Scientist: The target is a bacterial EthD domain-containing protein: MMVKLVAIYRKPEDIDAFDKHYFEVHGPLAEKMPGLIKMEVSKIYGTPMGESDLHLMAEMYFESKEALTEALSSSEGRAAGKDLRGFAGPIVSMHFAEVV

The starting nanobody is: EVQLVESGGGVVQPGRSLRLSCAASGFTFSSYRMHWVRQAPGKGLEWIGNINPGGSTYYNPSLKSLVTISRDDSTNTLYLQMNSLRAEDTAIYYCARLIFVIRGSPPTNGLGNYWGKGTLVTVSS

In silico complex, binder last:
Amino acid sequence: MMVKLVAIYRKPEDIDAFDKHYFEVHGPLAEKMPGLIKMEVSKIYGTPMGESDLHLMAEMYFESKEALTEALSSSEGRAAGKDLRGFAGPIVSMHFAEVV
Amino acid sequence: EVQLVESGGGVVQPGRSLRLSCAASGFTFSSYRMHWVRQAPGKGLEWIGNINPGGSTYYNPSLKSLVTISRDDSTNTLYLQMNSLRAEDTAIYYCARLIFVIRGSPPTNGLGNYWGKGTLVTVSS
């Protein structure tokens, strides 16, 4: 069953600096993970009730829970995780999800 | 100077097969996951599938039985085999090296994404 690693980011203090690092450094590191099918990124622009305190959501697809676990344990996954904690640790939440 | 050049498009009768090629240069092709994406007239981009270093593939479920992606790392060439073509398969087909799947029309390079110019396939009797 296909699964996703979902990263949701609160609004950073400096949006331009966050976006530059995310798209130029973090994204390329995450893309190297073995077993990654595709990575989809969305900028969050609000809620039905007004502004959101969230900025960006990333969805990384894998063919199984086992494939996702192997990707996170790989040298590529560890490099992406280290980078994530360095630039976005206080503002990111990470989630595992099944595609039903 | 990443360059991706598609070829093999043209007019083909319904029910026939067609193989598209993508010549890659300016990067170590064998090290990158590569994608095929298409855009039918008046429609958005539709992801077809990808192929990893080492040759494993993943496909859009709606197209899985119709397409096969392969690569030849010795010639830096990506292939898309399409079978049993239908009129609704008429589209511009793009070869791409993608970090992110993002929307655009036409697809534009940027943010680590590189696209070919596309090759038109017209399925018509």

Colleague: The structures and binding outcomes here are computational estimates, and none has been measured.

Scientist: The first trial is L98I, numbering sequentially along each chain. L98, in the binder's CDR3 loop, only grazes target E31. What happens?

Colleague: Predicted affinity decreases, so leucine stays. The variant cannot be placed reliably on the target, and so faint a contact does not explain the loss.

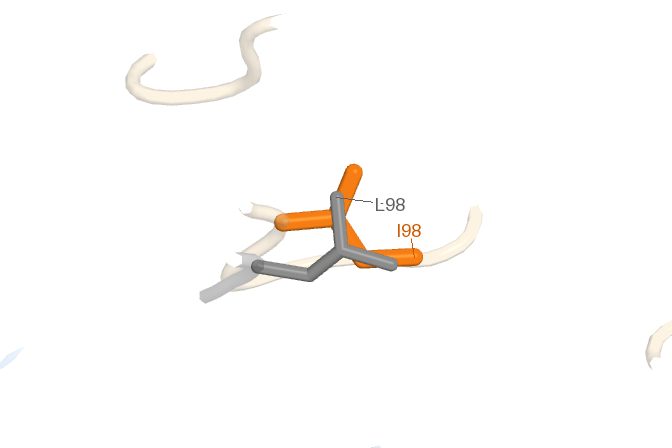
L98I is shown with the old side chain gray and the new one orange; target residues, blue in close-ups, are too distant to appear here. Each close-up shows one of several predicted models, with close polar atoms joined by dashes; some don't hold up in repeat predictions, and the text doesn't count them.

Scientist: L111, also in CDR3, rests against F23 on a target helix. What does L111G do?

Colleague: The modelled interaction gets weaker, and the substitution is dropped. The new pose is uncertain, but glycine has no side chain, so it probably leaves that aromatic ring uncovered.

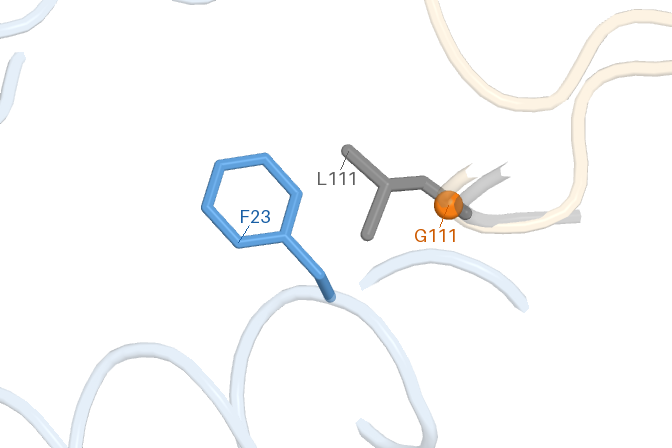
L111G is shown beside target F23.

Scientist: In CDR2, N50 hydrogen-bonds to the backbone of I37 in a target loop. How about N50D?

Colleague: It is predicted to diminish binding greatly, so N50 remains. No dependable pose emerges. Asparagine can donate a hydrogen bond while charged aspartate cannot, which would matter if the partner is a backbone carbonyl.

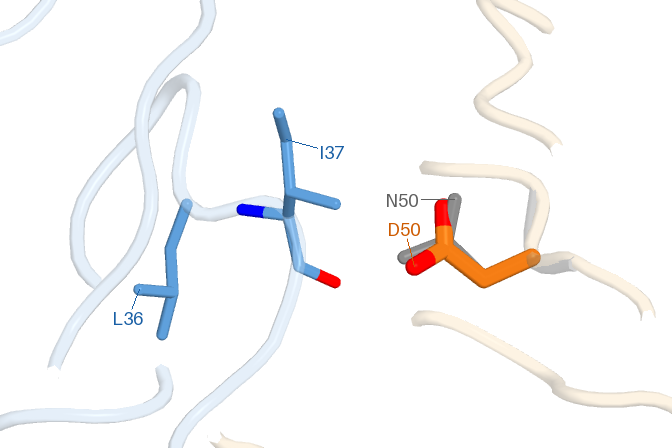
N50D is laid onto the earlier design's pose, near target L36 and I37.

Scientist: Y58 in CDR2 lies against target I37 and E63 and hydrogen-bonds to the latter. What about Y58R?

Colleague: Predicted affinity decreases sharply, and tyrosine is kept. The variant's contacts are unclear. Arginine could in principle pair with the glutamate, but it probably cannot replace the ring's fit against these loop residues.

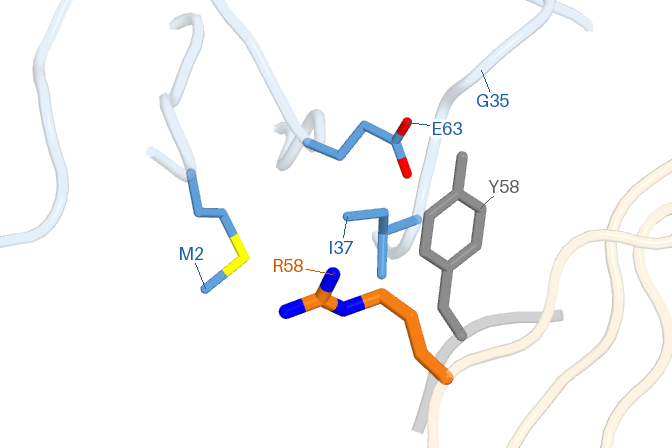
Y58R is shown with target M2, G35, I37 and E63.

Scientist: Back at binder L111, which leans on target F23, what does L111Y do?

Colleague: The modelled interaction gets stronger, making this the best design so far. Tyrosine meets the same F23, and its broad ring plausibly covers the phenylalanine better than leucine does.

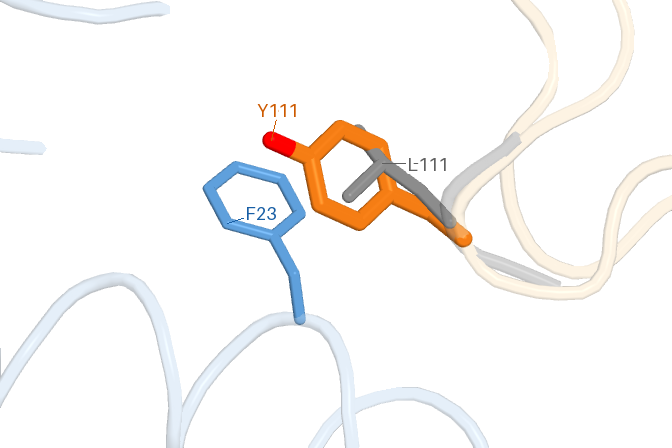
L111Y is shown next to target F23.

Scientist: I99 in CDR3 sits against the target helix at G27, P28 and E31. How does I99N fare?

Colleague: The modelled interaction gets much weaker, so I99 stays. There is no trustworthy pose to inspect. Glycine and proline offer a largely nonpolar surface, where an amide would probably give up water without finding good hydrogen-bond partners.

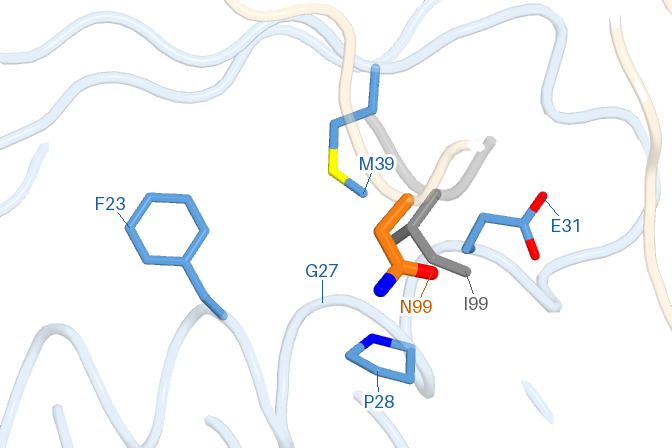
I99N is shown among target F23, G27, P28, E31 and M39.

Scientist: And I99H, against that same stretch of helix?

Colleague: Predicted affinity decreases steeply here too, and isoleucine remains. The placement is again uncertain. A flat, polar imidazole may suit this surface less well than a branched hydrocarbon.

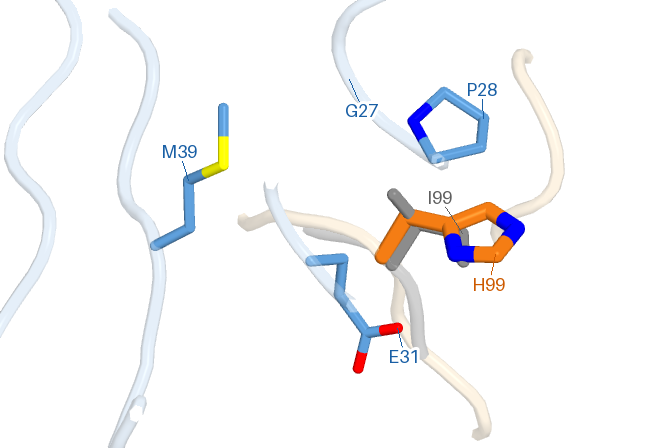
I99H is shown with target G27, P28, E31 and M39.

Scientist: R103 in CDR3 forms a salt bridge with target E40 and lies near K38 on the same strand. What comes of R103L?

Colleague: It is predicted to boost binding, and joins L111Y in the best design so far. Leucine only brushes E40, and binder R33 stops nestling against target L36. Relief of the repulsion between arginine and the target's positive K38 may outweigh the lost salt bridge.

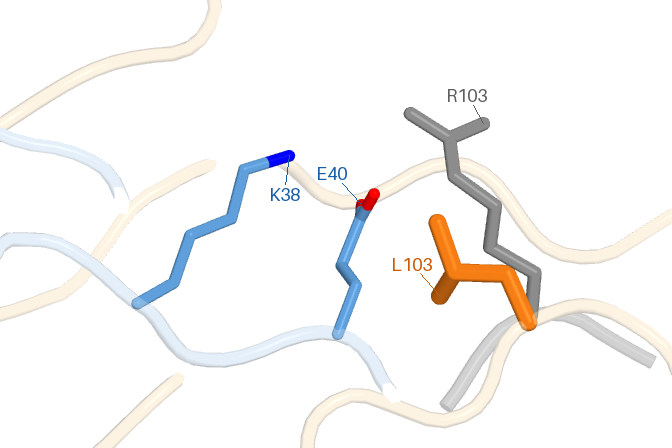
R103L is shown near target K38 and E40.

Scientist: Next is I99W/Y111F. Binder I99 now touches target P28 and E31, while Y111 touches target F23. What is the outcome?

Colleague: The pair is predicted to diminish binding severely, and neither is kept. The complex is poorly defined. Tryptophan may be too bulky against the helix, but its effect cannot be separated from the loss of the tyrosine hydroxyl.

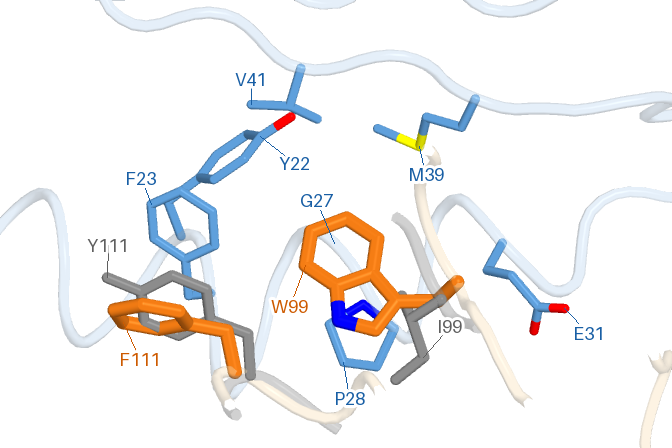
I99W/Y111F is shown with target residues including F23, G27, P28 and E31.

Scientist: What about R33I/Y111F? In CDR1, R33 makes a salt bridge with target E31 and hydrogen-bonds to the backbone of E31 and L36. Binder Y111 still meets target F23.

Colleague: Predicted affinity decreases greatly, so both are discarded. No reliable arrangement appears. Isoleucine's side chain can make none of arginine's polar contacts, a likely cause, although Y111F may contribute.

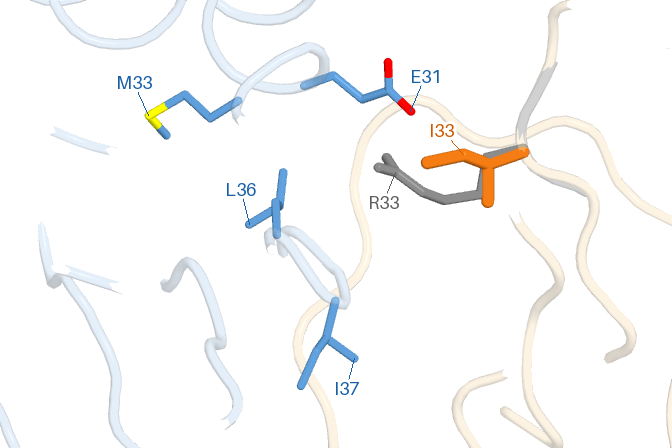
R33I is laid onto the earlier design's pose, beside target E31, M33, L36 and I37.

Scientist: V101 in CDR3 shares a backbone hydrogen bond with target M39 and rests on E40. What does V101T do?

Colleague: The modelled interaction gets weaker, and valine stays. Threonine keeps both contacts, so they do not explain the difference. Perhaps its hydroxyl is costlier to bury than the methyl it replaces.

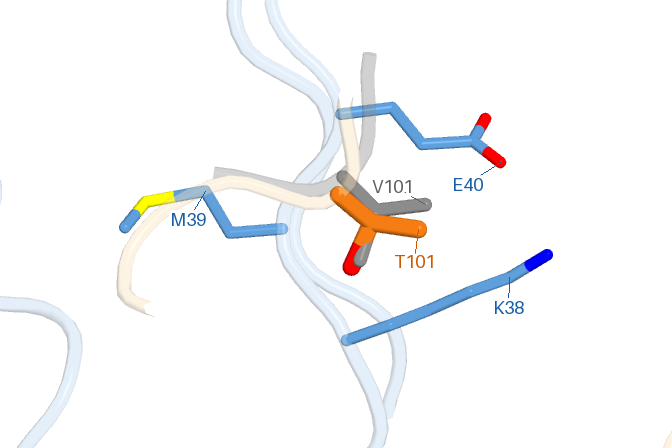
V101T is shown along target K38, M39 and E40.

Scientist: Then comes F100Y/V101Y. In CDR3, F100 sits among the target's helical Y22, F23 and G27 and its strand residues M39 and V41. Binder V101 lies along target M39 and E40. How does the pair do?

Colleague: It is predicted to diminish binding substantially and is set aside. Y100 gains hydrogen bonds to the backbone of target Y22 and F23 and keeps the ring's other contacts, except the packing against Y22. Y101 keeps valine's contacts, and binder R33 settles against target L36 again. The new bonds may not repay burying a hydroxyl in a greasy pocket, though extra bulk at 101 could also be responsible.

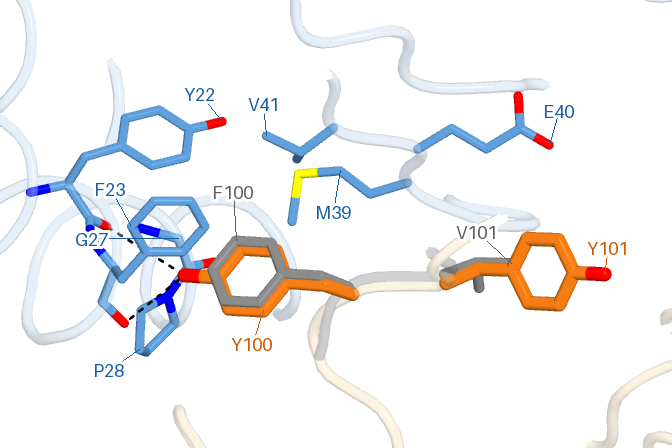
F100Y/V101Y is shown with target Y22, F23, G27, P28, M39, E40 and V41.

Scientist: I99F/F100Q changes both the residue on target P28 and E31 and the ring in that pocket. What follows?

Colleague: A large decrease in predicted affinity, so neither carries forward. The contacts cannot be assigned with confidence. Glutamine probably fills a nonpolar pocket poorly, and phenylalanine at 99 may crowd the helix; either could dominate.

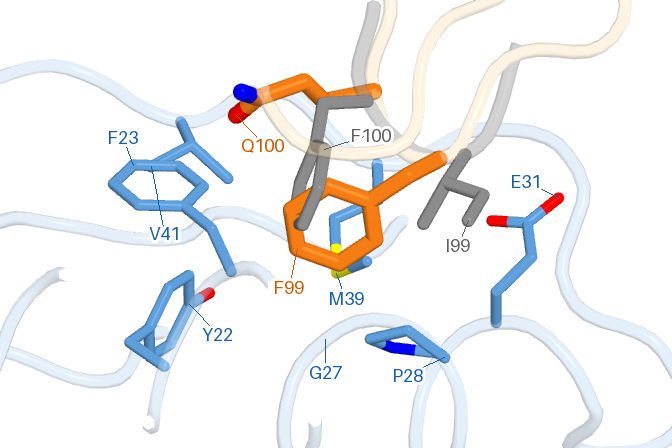
I99F/F100Q is shown amid target Y22, F23, G27, P28, E31, M39 and V41.

Scientist: And L98R/F100I? Binder L98 skims target E31, and F100 occupies the pocket between helix and strand.

Colleague: The modelled interaction gets far weaker, leaving the best design so far unchanged. The pose is unresolved. Isoleucine may leave part of the pocket empty, while arginine could disturb the base of CDR3, but this trial isolates neither.

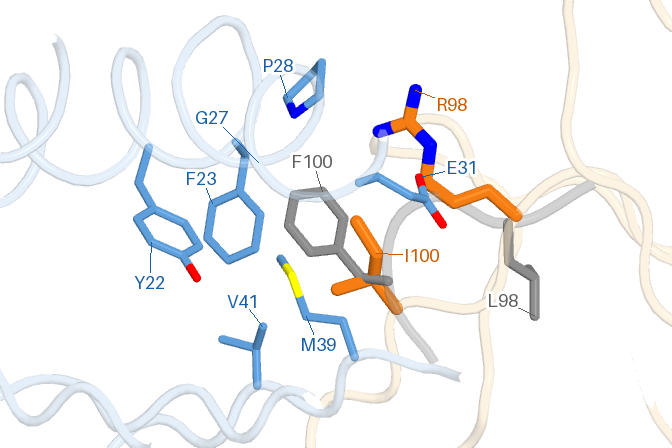
L98R/F100I is shown with target residues including Y22, F23, E31, M39 and V41.

Scientist: What of F29L/Y111W? F29 in CDR1 has no consistent contact with the target, and Y111 lies on target F23.

Colleague: Predicted affinity increases, and both substitutions enter the best design so far. L29 likewise lacks a steady contact, W111 stays on F23, and binder R33 regains its packing against target L36. The larger indole may cover F23 more fully, although L29 could help indirectly by adjusting CDR1.

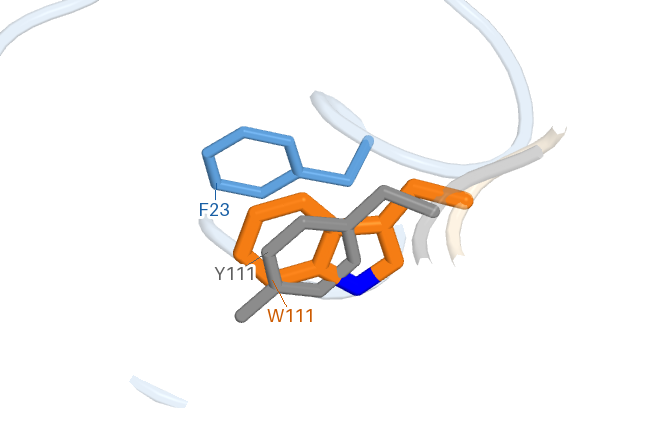
Y111W is shown against target F23.

Scientist: Now R33K/L103I. Binder R33 pairs with target E31, hydrogen-bonds to the target backbone at E31, M33 and L36, and leans on L36. Binder L103 just reaches target E40. What happens?

Colleague: Together they are predicted to diminish binding, so R33 and L103 stay. Lysine retains the salt bridge and the L36 hydrogen bond but loses the rest. I103 has no lasting contact, while binder V101 gains a backbone bond to target V41 and loses touch with K38. Lysine's single amino group probably cannot span the loop as arginine's guanidinium does, though I103 may share responsibility.

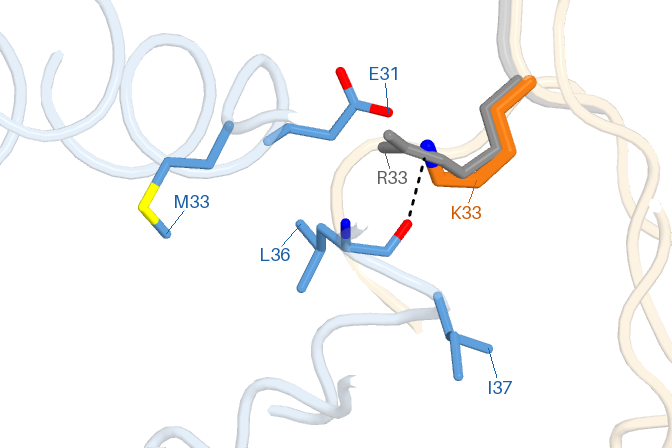
R33K is shown near target E31, M33, L36 and I37.

Scientist: What does R33M alone do, replacing that same arginine at target E31 and the adjoining loop?

Colleague: Predicted affinity decreases sharply, and arginine is retained. The variant finds no convincing placement. Methionine is long and flexible but has neither a charge nor side-chain hydrogen-bond donors, suggesting that reach alone is insufficient here.

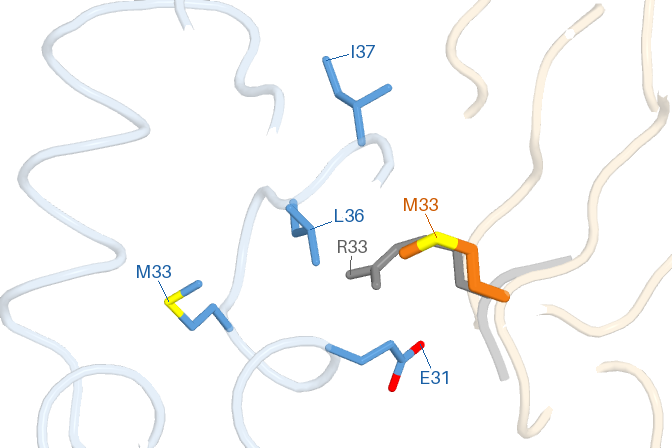
Binder R33M is shown with the target's E31, M33, L36 and I37.

Scientist: Binder F100 is still surrounded by target Y22, F23, G27, M39 and V41. How does F100W fare?

Colleague: The modelled interaction gets much weaker, so phenylalanine stays. The new geometry is uncertain. Since tryptophan is also aromatic, the likely problem is that its size or shape does not fit the pocket.

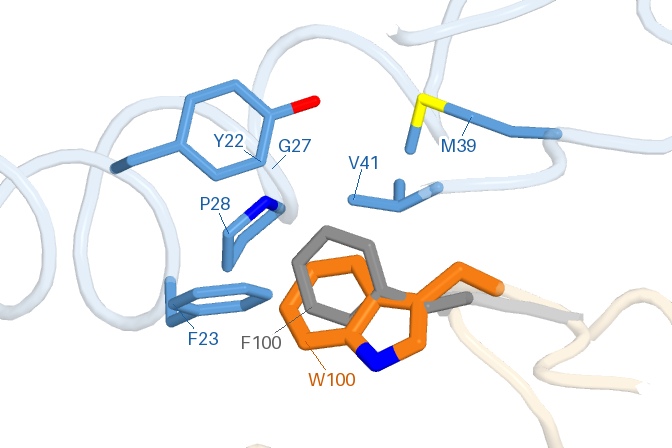
F100W is shown among target Y22, F23, G27, P28, M39 and V41.

Scientist: Binder V101 now touches target K38 and E40, alongside its backbone bond to M39. What about V101I?

Colleague: It is predicted to diminish binding, and valine is kept. Isoleucine preserves those contacts, and both it and binder L103 gain backbone hydrogen bonds to target V41. The contacts therefore do not account for the result; the added bulk might subtly strain the fit.

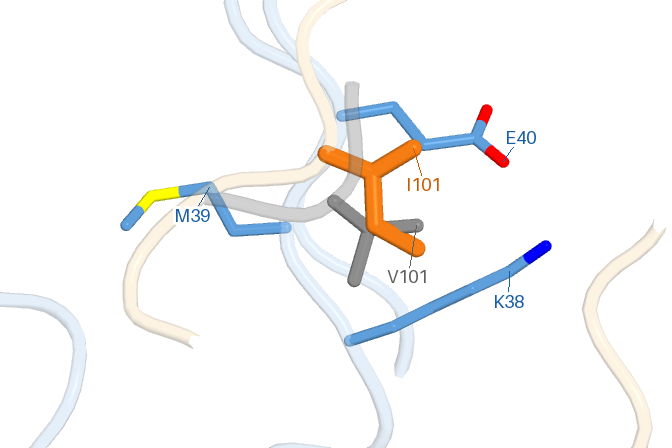
V101I is shown beside target K38, M39 and E40.

Scientist: Which design is best overall?

Colleague: The one carrying F29L/R103L/L111W. Its modelled interaction is far stronger than the starting nanobody's, and its interface is predicted with confidence. Its sequence is: EVQLVESGGGVVQPGRSLRLSCAASGFTLSSYRMHWVRQAPGKGLEWIGNINPGGSTYYNPSLKSLVTISRDDSTNTLYLQMNSLRAEDTAIYYCARLIFVILGSPPTNGWGNYWGKGTLVTVSS

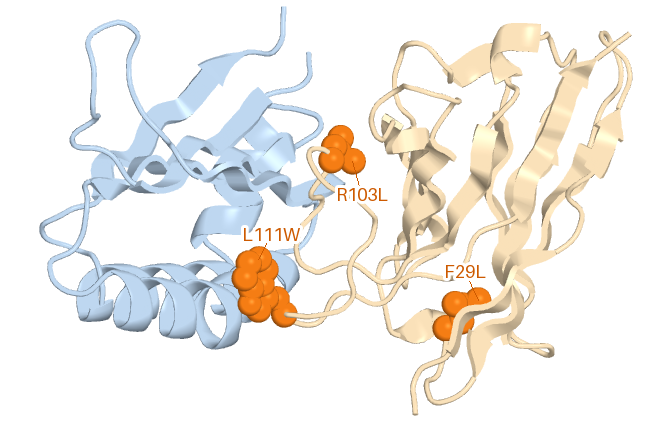
The whole final complex is shown with the target pale blue, the binder pale orange and the side chains changed by F29L/R103L/L111W as orange spheres.

Scientist: So what does this target want from a binder?

Colleague: The predictions favor a closely fitted, nonpolar CDR3. I99 covers the target helix at G27, P28 and E31, F100 fills the pocket between helix and strand, and V101 pairs its backbone with target M39. Position 111 favors a large aromatic against target F23: tyrosine beats leucine, and tryptophan does better still when accompanied by L29. At 103, neutral leucine is preferred to arginine near target K38 and E40.

Around that core, the predictions favor specific polar partners. Binder R33 engages target E31 and the neighboring loop backbone, N50 offers a neutral amide to the backbone of target I37, and Y58 supplies a ring and a hydrogen bond at target I37 and E63. Framework W47 lies against target I37 and K38, though no trial varies it.

They argue against polar replacements at 99, tryptophan at 100, glycine at 111, aspartate at 50, arginine at 58 and the loss of arginine at 33. Even the conservative L98I, V101T and V101I decrease predicted affinity, so neither chemical similarity nor an extra hydrogen bond is enough reason to expect a gain.